The starting design is a 126-residue nanobody (VHH) against a DUF951 domain-containing protein from Bacillota, and it sits on the target mainly through its long CDR3.

Target sequence: MEYDLNQVVRMKKPHPCGANLWKIIRLGADIRIKCLNCGRSVMIPRAKFEKRVKKILSQDEIDQGLSELKEKN

Starting nanobody: QVQLVESGGGSVQAGGSLRLSCAASGNTSSIRTMGWFRQAPGKEREGVAALNTRRGITYYADSVKGRFTVSLDNAKNTVYLQMNSLKPEDTALYYCAASEIGIVSLRRFLIILDYWGQGTQVTVSA

Co-folded model of the target and the binder:
């Protein structure tokens, strides 16, 4: 599957902060993703990232996920 | 790719007004949030005001509600910040910012940003 900058994904395991909304902020041999709840980023080898992605989110799914984070905070 | 250029900053006495402008260019059709954040020396960045470009909903920091108004001119791809009843604590470098993600609360504004300008200084003297 081909990925693009600024796409938002869910990973198979959520971030320790409890959220699972990750924006792709760098593409290449390594992929950098940023948690949209806490702002922390991690760099993952592309092959590992591709095995761990659960879903690429639509805009509606992004909006819903962000709304759920606001309510818990 | 989106470029943002701010203007309208300056110095004013407390109680005065300023209007900031931010022109957006490039692939602006993907933008779903536009707005402003600020940073004073030695302080953290603070979201000030933002709007969801698709829904027209605006969001404000509590410290500026009733004094600041964010608005968008779609024809010019320009977002404005009207700042009234300015206080010395409003002194900061003000940045225009945008995101391809639609804002749902100001608390997440700084996290979702994709683009921002170089900033324009606002100084409010007592």

Numbering is sequential along each chain rather than by an antibody scheme. All structures, and the effects of every sequence change, are computed rather than measured.

The binder's Ile111 lies on target Leu36, Cys38 and Gly39, with a backbone hydrogen bond to target Lys34. Target Lys23 hydrogen-bonds to the backbone of binder Ile112 and Leu113 and forms a salt bridge with binder Asp114. Binder Ile101 rests on target Val8 and Leu36, while binder Val104 and Arg108 reach target Leu66 and Leu69. From CDR1, Arg32 hydrogen-bonds to target Gln59.

## Variant 1

I111P + Y115L changes two CDR3 residues: Ile111, which covers target Leu36 and Cys38, and Tyr115, which grazes target Asn6. Interaction with the target is predicted to be disfavoured, so the starting design stays.

No reliable binding mode emerges. Proline lacks a backbone NH and restricts the chain, which could disturb the pairing with target Lys34, though Y115L may also contribute.

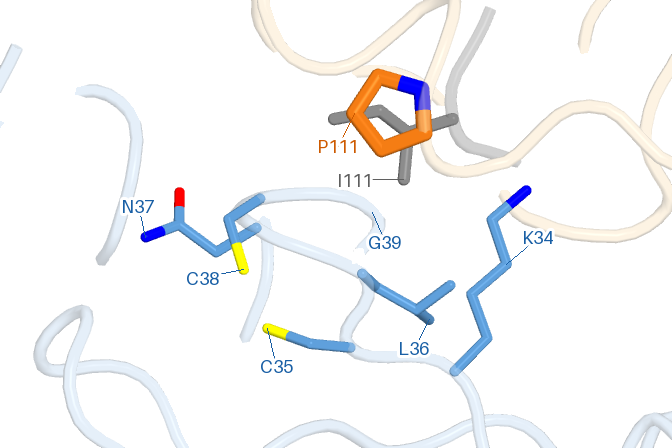
I111P beside target Lys34, Leu36 and Cys38, with the old side chain gray, the new one orange and the target's residues blue. Dashes in these pictures mark polar contacts in a single prediction; a bond that most other predictions lack is treated as absent in the text.

## Variant 2

In E100T + V104N + I111E, Glu100 only brushes target Asn6 and Gln59, Val104 rests on target Leu66, and Ile111 covers the Leu36 patch. This binder is predicted to be looser than the starting design and is dropped.

Its placement is uncertain. Two hydrophobic contact residues become polar, and burying an amide or carboxylate against leucine probably costs more than it returns.

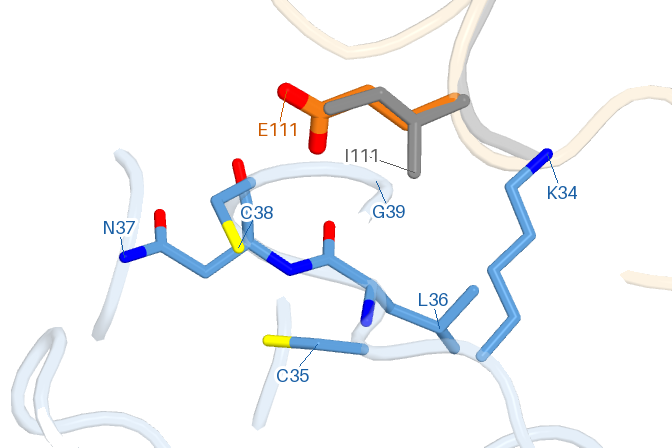
I111E, laid onto the earlier design's pose, near target Lys34, Leu36 and Cys38.

## Variant 3

E100T + R108L replaces the lightly engaged Glu100 along with Arg108, which hydrogen-bonds to target Asn37 and lies against Leu69. The pair is predicted to improve affinity and becomes the best design so far.

Leu108 only skims target Leu36 and Leu66, and Thr100 remains peripheral. However, binder Arg107 now hydrogen-bonds to target Asn37, including its backbone, and Val104 gains contact with target Lys70. The benefit may come from this rearrangement of the loop.

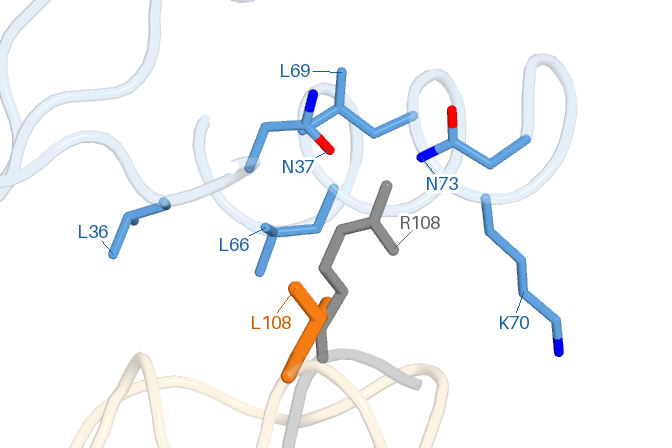
R108L among target Leu36, Asn37, Leu66 and Leu69.

## Variant 4

R107K + L110F + I111Y + Y115W alters Arg107, now bonded to target Asn37, and Ile111 on the Leu36 patch. Leu110 and Tyr115 sit at the edges of target Lys34 and Asn6. The predicted verdict is a severely impaired binder, and variant 3 stands.

The complex has no dependable pose. Lysine keeps arginine's charge but offers fewer hydrogen-bonding options, and three larger rings may crowd the loop.

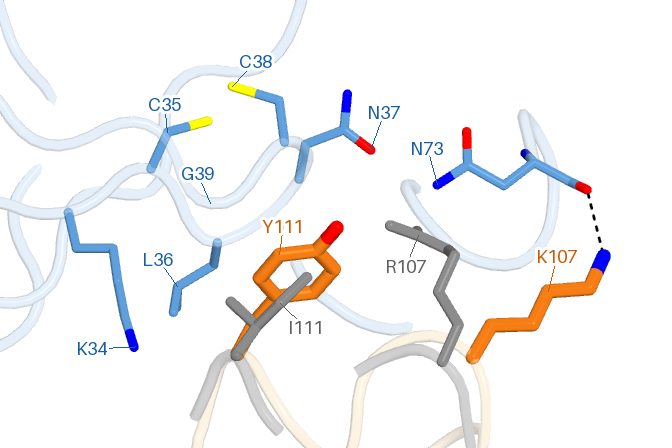
I111Y and R107K near target Lys34, Leu36, Asn37 and Cys38.

## Variant 5

R55N + V104I changes Arg55 in CDR2, which grazes target Asp63, and Val104, which touches target Leu66 and Lys70 and makes a backbone hydrogen bond to the latter. Predicted interaction is essentially unaffected, so variant 3 remains the best design so far.

Ile104 reproduces valine's contacts, and Asn55 makes no lasting ones. There appears to be room for an extra carbon at 104.

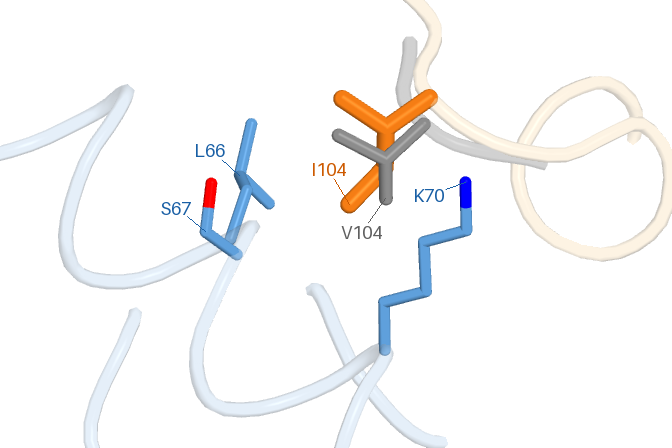
V104I beside target Leu66, Ser67 and Lys70.

## Variant 6

R55Q + G102W replaces Arg55, at the fringe of target Asp63, and Gly102, which just reaches target Leu66. The binder is expected to be looser than the best design so far and is set aside.

It finds no convincing pose. Since Arg55 was just replaced without evident cost, tryptophan is the likelier culprit: glycine may supply a tight fit or backbone shape that a large side chain cannot.

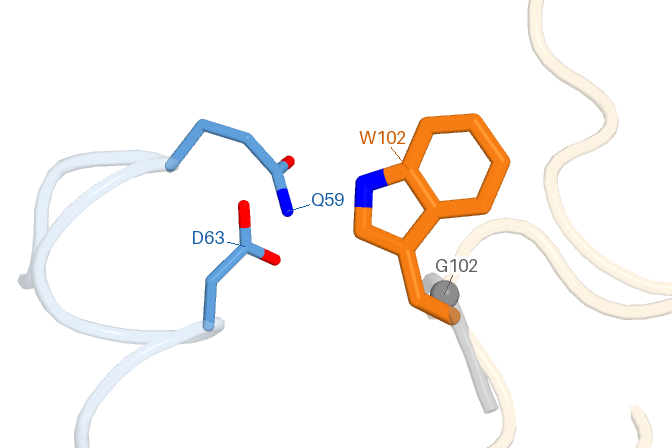
G102W near target Gln59 and Asp63.

## Variant 7

I57T + S105I changes a CDR2 and a CDR3 residue, neither in steady contact with the target. Predicted affinity improves, and both substitutions are carried forward.

Thr57 stays off the interface, while Ile105 settles against target Lys70. Lysine's long hydrocarbon stem can partner a hydrophobic side chain, which plausibly explains the gain, although I57T is not tested separately.

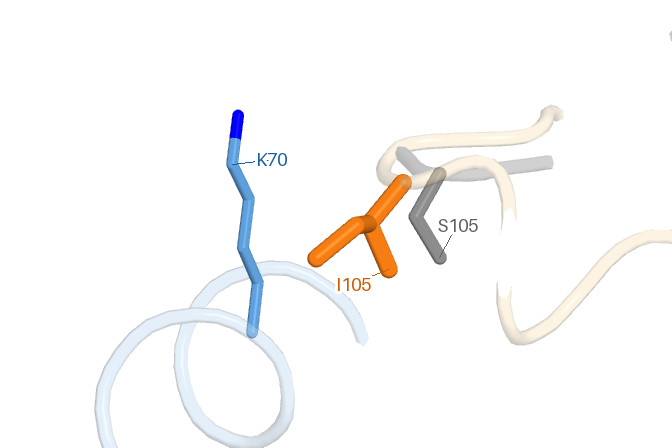
S105I beside target Lys70.

## Variant 8

V104L + L113T changes Val104, on target Leu66 and Lys70, and Leu113, which now has no steady contact. The verdict is an impaired binder in the prediction, so variant 7 stays.

Leu104 lies against target Leu66 and Ser67 and keeps the backbone bond to Lys70. Binder Thr100 gains contact with target Asn6, and Thr113 touches nothing consistently. Binder Arg107 loses its bond to the target's Asn37 backbone, a possible cost in this setting.

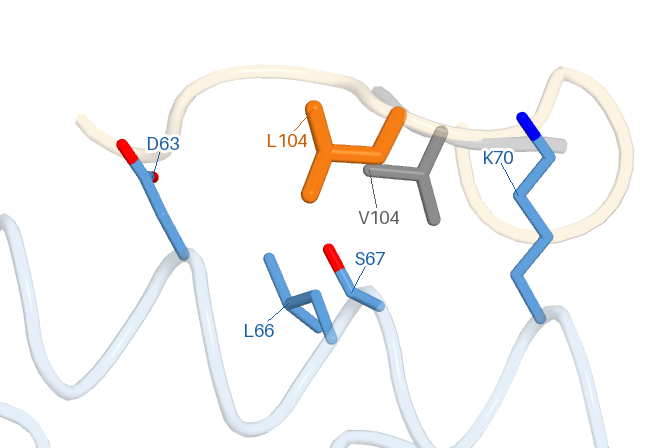
V104L among target Asp63, Leu66, Ser67 and Lys70.

## Variant 9

R32T + R55L + V104L + L106W spans all three CDRs. Arg32 rests on target Gln59 and Val104 on Leu66 and Lys70, while Arg55 and Leu106 have no steady contacts. Interaction is predicted to be favoured, making this the best design so far.

Leu104 sits on target Asp63 and Leu66, and the other new residues make no steady contacts. Binder Arg54 now meets target Gln59 and forms a salt bridge with Asp63, while Thr100 reaches target Asn6. These gains may outweigh the loss of the Arg107 bond to the target's Asn37 backbone and of the Ile111 contact with target Leu36. Set beside variant 8, this suggests that leucine's value at 104 depends on its company.

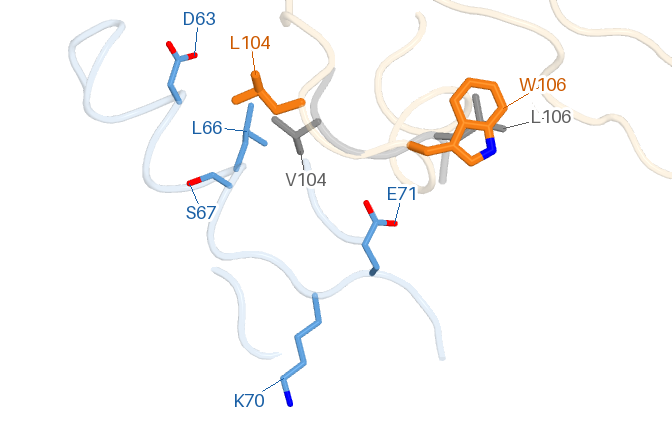
V104L and L106W near target Asp63, Leu66 and Lys70.

## Variant 10

I105S + L108N replaces Ile105, against target Leu69 and Lys70, and Leu108, against target Asn37. The binder is predicted to be much looser, and variant 9 is retained.

Ser105 keeps contact with target Lys70 but loses Leu69, and Asn108 only brushes target Leu36 and Leu69. Although Ile111 regains target Leu36, two polar side chains probably cover this partly hydrophobic surface poorly.

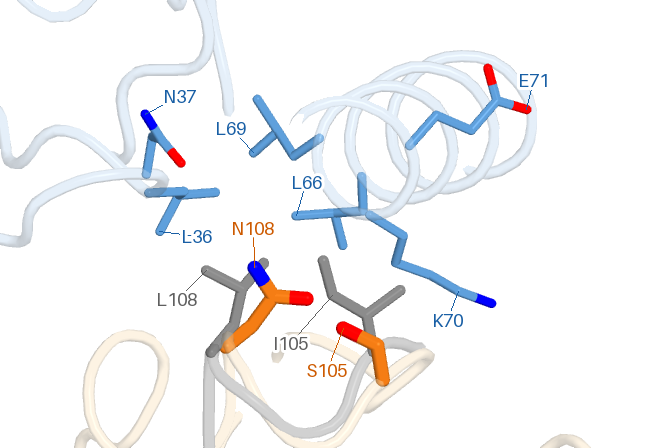
I105S and L108N near target Asn37, Leu69 and Lys70.

## Variant 11

In R54K + I101L + I105L + I112L, Arg54 engages target Gln59 and Asp63, Ile101 lies on Lys23 and Leu36, and Ile105 on Leu69 and Lys70. Ile112 grazes target Lys23, Lys34 and Leu36. The set is predicted to weaken affinity and is not kept.

Lys54 preserves the salt bridge but loses target Gln59. Leu101, Leu105 and Leu112 add contact with target Leu66, Glu71 and Leu36, respectively, yet binder Leu104 slips from target Asp63 and Leu66 to Ser67. Even conservative swaps may shift the loop, so added contacts need not mean a better fit.

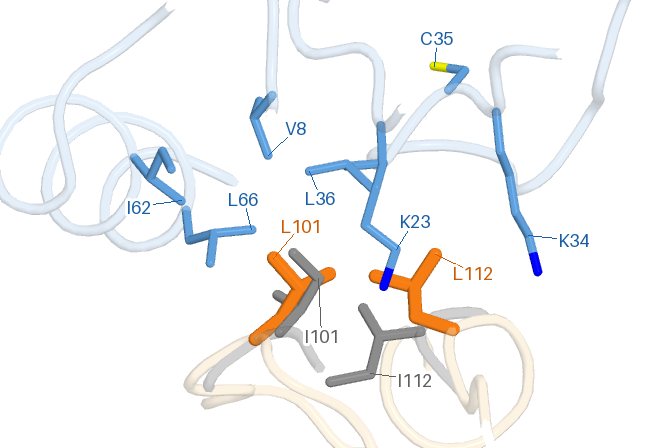
I101L and I112L near target Lys23, Leu36 and Leu66.

## Variant 12

T28I + I103L changes a CDR1 and a CDR3 residue, both without steady target contact. The predicted verdict is an improved binder, which becomes the best design so far.

Neither new side chain engages the target, but binder Arg107 recovers its bond to the target's Asn37 backbone. An indirect effect on loop shape is possible, though the contacts do not establish one.

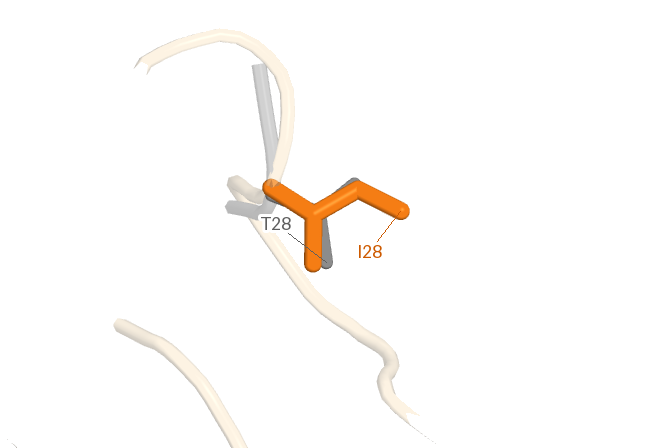
T28I, with no target residue close enough to be drawn.

## Variant 13

L108F + I111L + L113F replaces Leu108 on target Asn37, Ile111 on Cys38 with its backbone bond to Lys34, and Leu113 at the edge of Lys34. Interaction is predicted to be strongly disfavoured, so variant 12 stays.

No trustworthy pose is found. The phenylalanines may be too bulky, or position 111 may need isoleucine's branching close to the backbone.

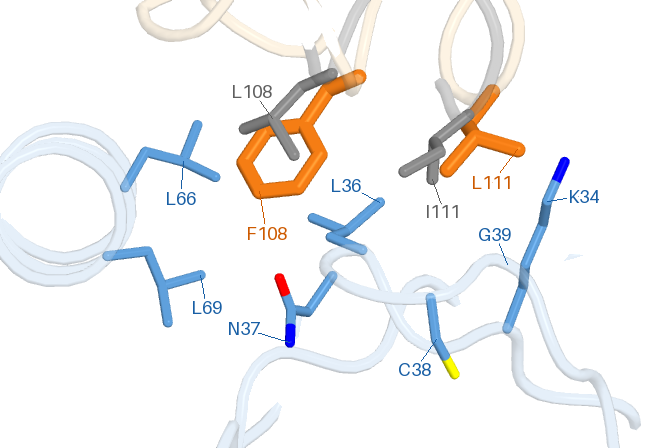
I111L and L108F near target Lys34, Leu36, Asn37 and Cys38.

## Variant 14

R54K + R107Y replaces two arginines. Arg54 engages target Gln59 and Asp63, while Arg107 bonds to target Asn37 and the backbones of Asn37 and Lys70, and lies against Glu71. The modelled binder is far looser than the best design so far and is discarded.

Lys54 has no steady contact. Tyr107 hydrogen-bonds to target Asn37 and Asn73 but loses both backbone bonds. A single hydroxyl probably cannot bridge two target loops as arginine's guanidinium group does, and the lost salt bridge may add to the cost.

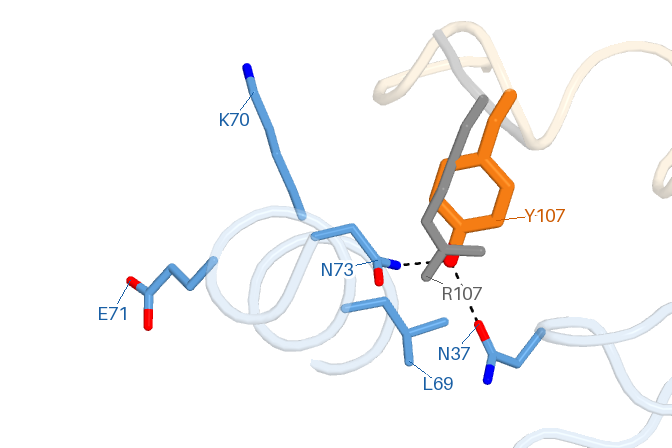
R107Y among target Asn37, Lys70, Glu71 and Asn73.

## Variant 15

L103I + I105S returns two residues to their starting identities. Leu103 has no steady contact, and Ile105 rests on target Leu69. The pair is predicted to weaken affinity greatly, leaving variant 12 in place.

Ile103 stays off the interface, and Ser105 touches target Lys70 instead of Leu69. Binder Leu104 gains a backbone bond to target Lys70, but Arg107 loses target Lys70 and Glu71, and Arg54 loses target Gln59. As in variant 10, serine seems too small and polar to hold this part of the loop.

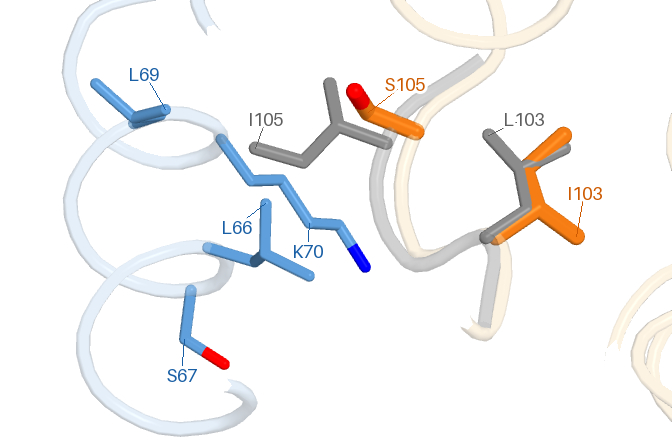
I105S and L103I near target Leu66, Leu69 and Lys70.

## Variant 16

M34V + F109W + L113T changes Met34 in CDR1 and Phe109 in CDR3, neither steadily touching the target, plus Leu113, which grazes target Lys34. The verdict is a predicted improvement, and all three substitutions are carried forward.

Val34 and Trp109 remain off the interface, and Thr113 still only grazes target Lys34. These contacts do not explain the gain. L113T also appeared in variant 8, so it has no consistent association with either outcome.

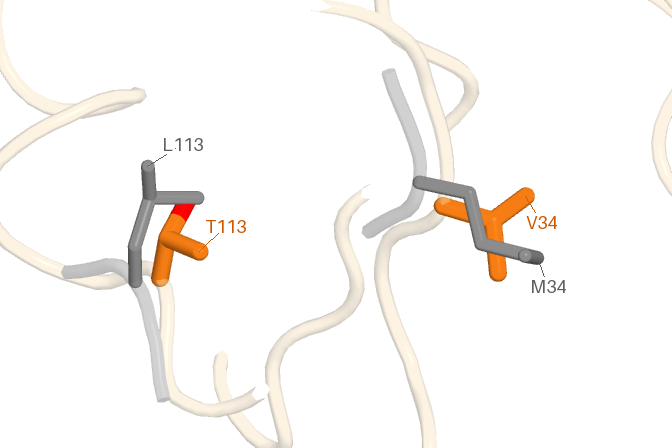
L113T and M34V, with no target residue close enough to be drawn.

## Variant 17

In T100Y + G102E + R107N, Thr100 touches target Asn6 and hydrogen-bonds to Lys23, and Gly102 skims target Leu66. Arg107 bonds to target Asn37 and the backbones of Asn37, Lys70 and Glu71. Interaction is predicted to be heavily disfavoured, so variant 16 stays.

The binder has no well-defined placement. Asparagine is probably too short to span arginine's partners, while tyrosine and glutamate add bulk where small residues had fitted.

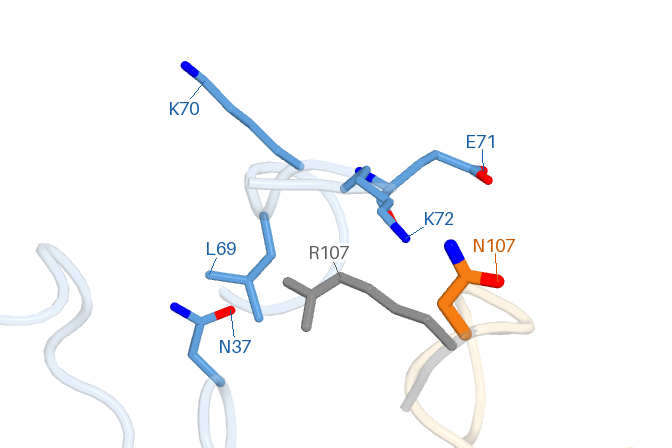
R107N, laid onto the earlier design's pose, near target Asn37, Lys70 and Glu71.

## Variant 18

I105T + I111Q + I112T replaces three isoleucines. Ile105 lies on target Leu69 and Glu71, Ile111 covers Leu36 and Cys38, and Ile112 brushes Lys23 and Leu36. The binder is predicted to be much looser, and the substitutions are dropped.

Again there is no reliable pose. Threonine retains isoleucine's branching, but all three replacements are polar and probably weaken the hydrophobic cover on both patches.

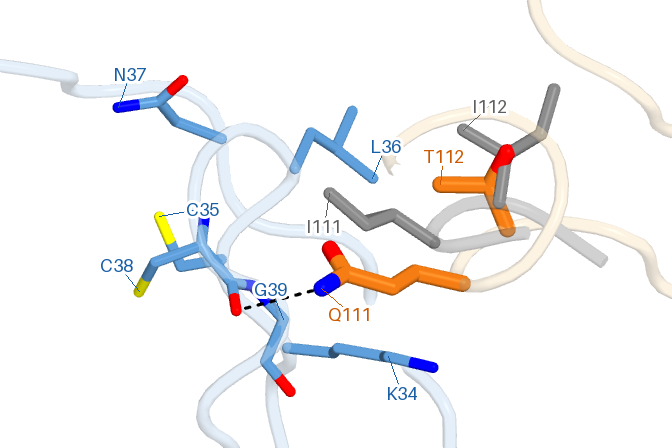
I111Q and I112T near target Lys34, Leu36 and Cys38.

## The final design and what the target wants

The overall best is variant 16, predicted to bind far better than the start and with a confidently modelled interface. It carries T28I + R32T + M34V + R55L + I57T + E100T + I103L + V104L + S105I + L106W + R108L + F109W + L113T.

Final nanobody: QVQLVESGGGSVQAGGSLRLSCAASGNISSITTVGWFRQAPGKEREGVAALNTRLGTTYYADSVKGRFTVSLDNAKNTVYLQMNSLKPEDTALYYCAASTIGLLIWRLWLIITDYWGQGTQVTVSA

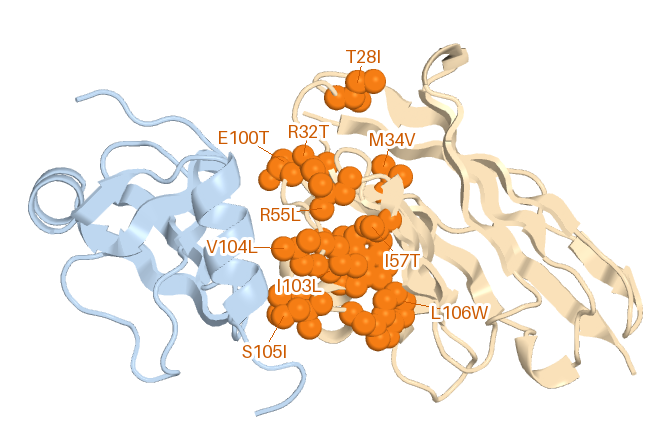
The whole final complex, with the target pale blue, the binder pale orange and the side chains that differ from the start shown as orange spheres.

The predictions favour a CDR3 that covers two hydrophobic patches with aliphatic side chains. Binder Ile101 and Ile111 cover the region of target Leu36 and Cys38, with Ile111 also making a backbone bond to target Lys34. Binder Ile105 covers target Leu69 and Glu71. Next to it, position 104 can take valine, isoleucine or leucine depending on context, and the final leucine lies against target Asp63 and Ser67.

Around these patches, the predictions favour specific polar partners. Binder Arg107 links target Asn37 to the Lys70 and Glu71 backbone, and Arg54 pairs with target Asp63. Binder Thr100 and Asp114 both engage target Lys23.

They argue against replacing Ile111 or Arg107, even with leucine or lysine respectively, and against polar residues at 105, lysine at 54 or bulk at Gly102. Every variant changes several residues at once, so these preferences are inferences, best supported at 105, 107 and 111, where the pattern repeats most often.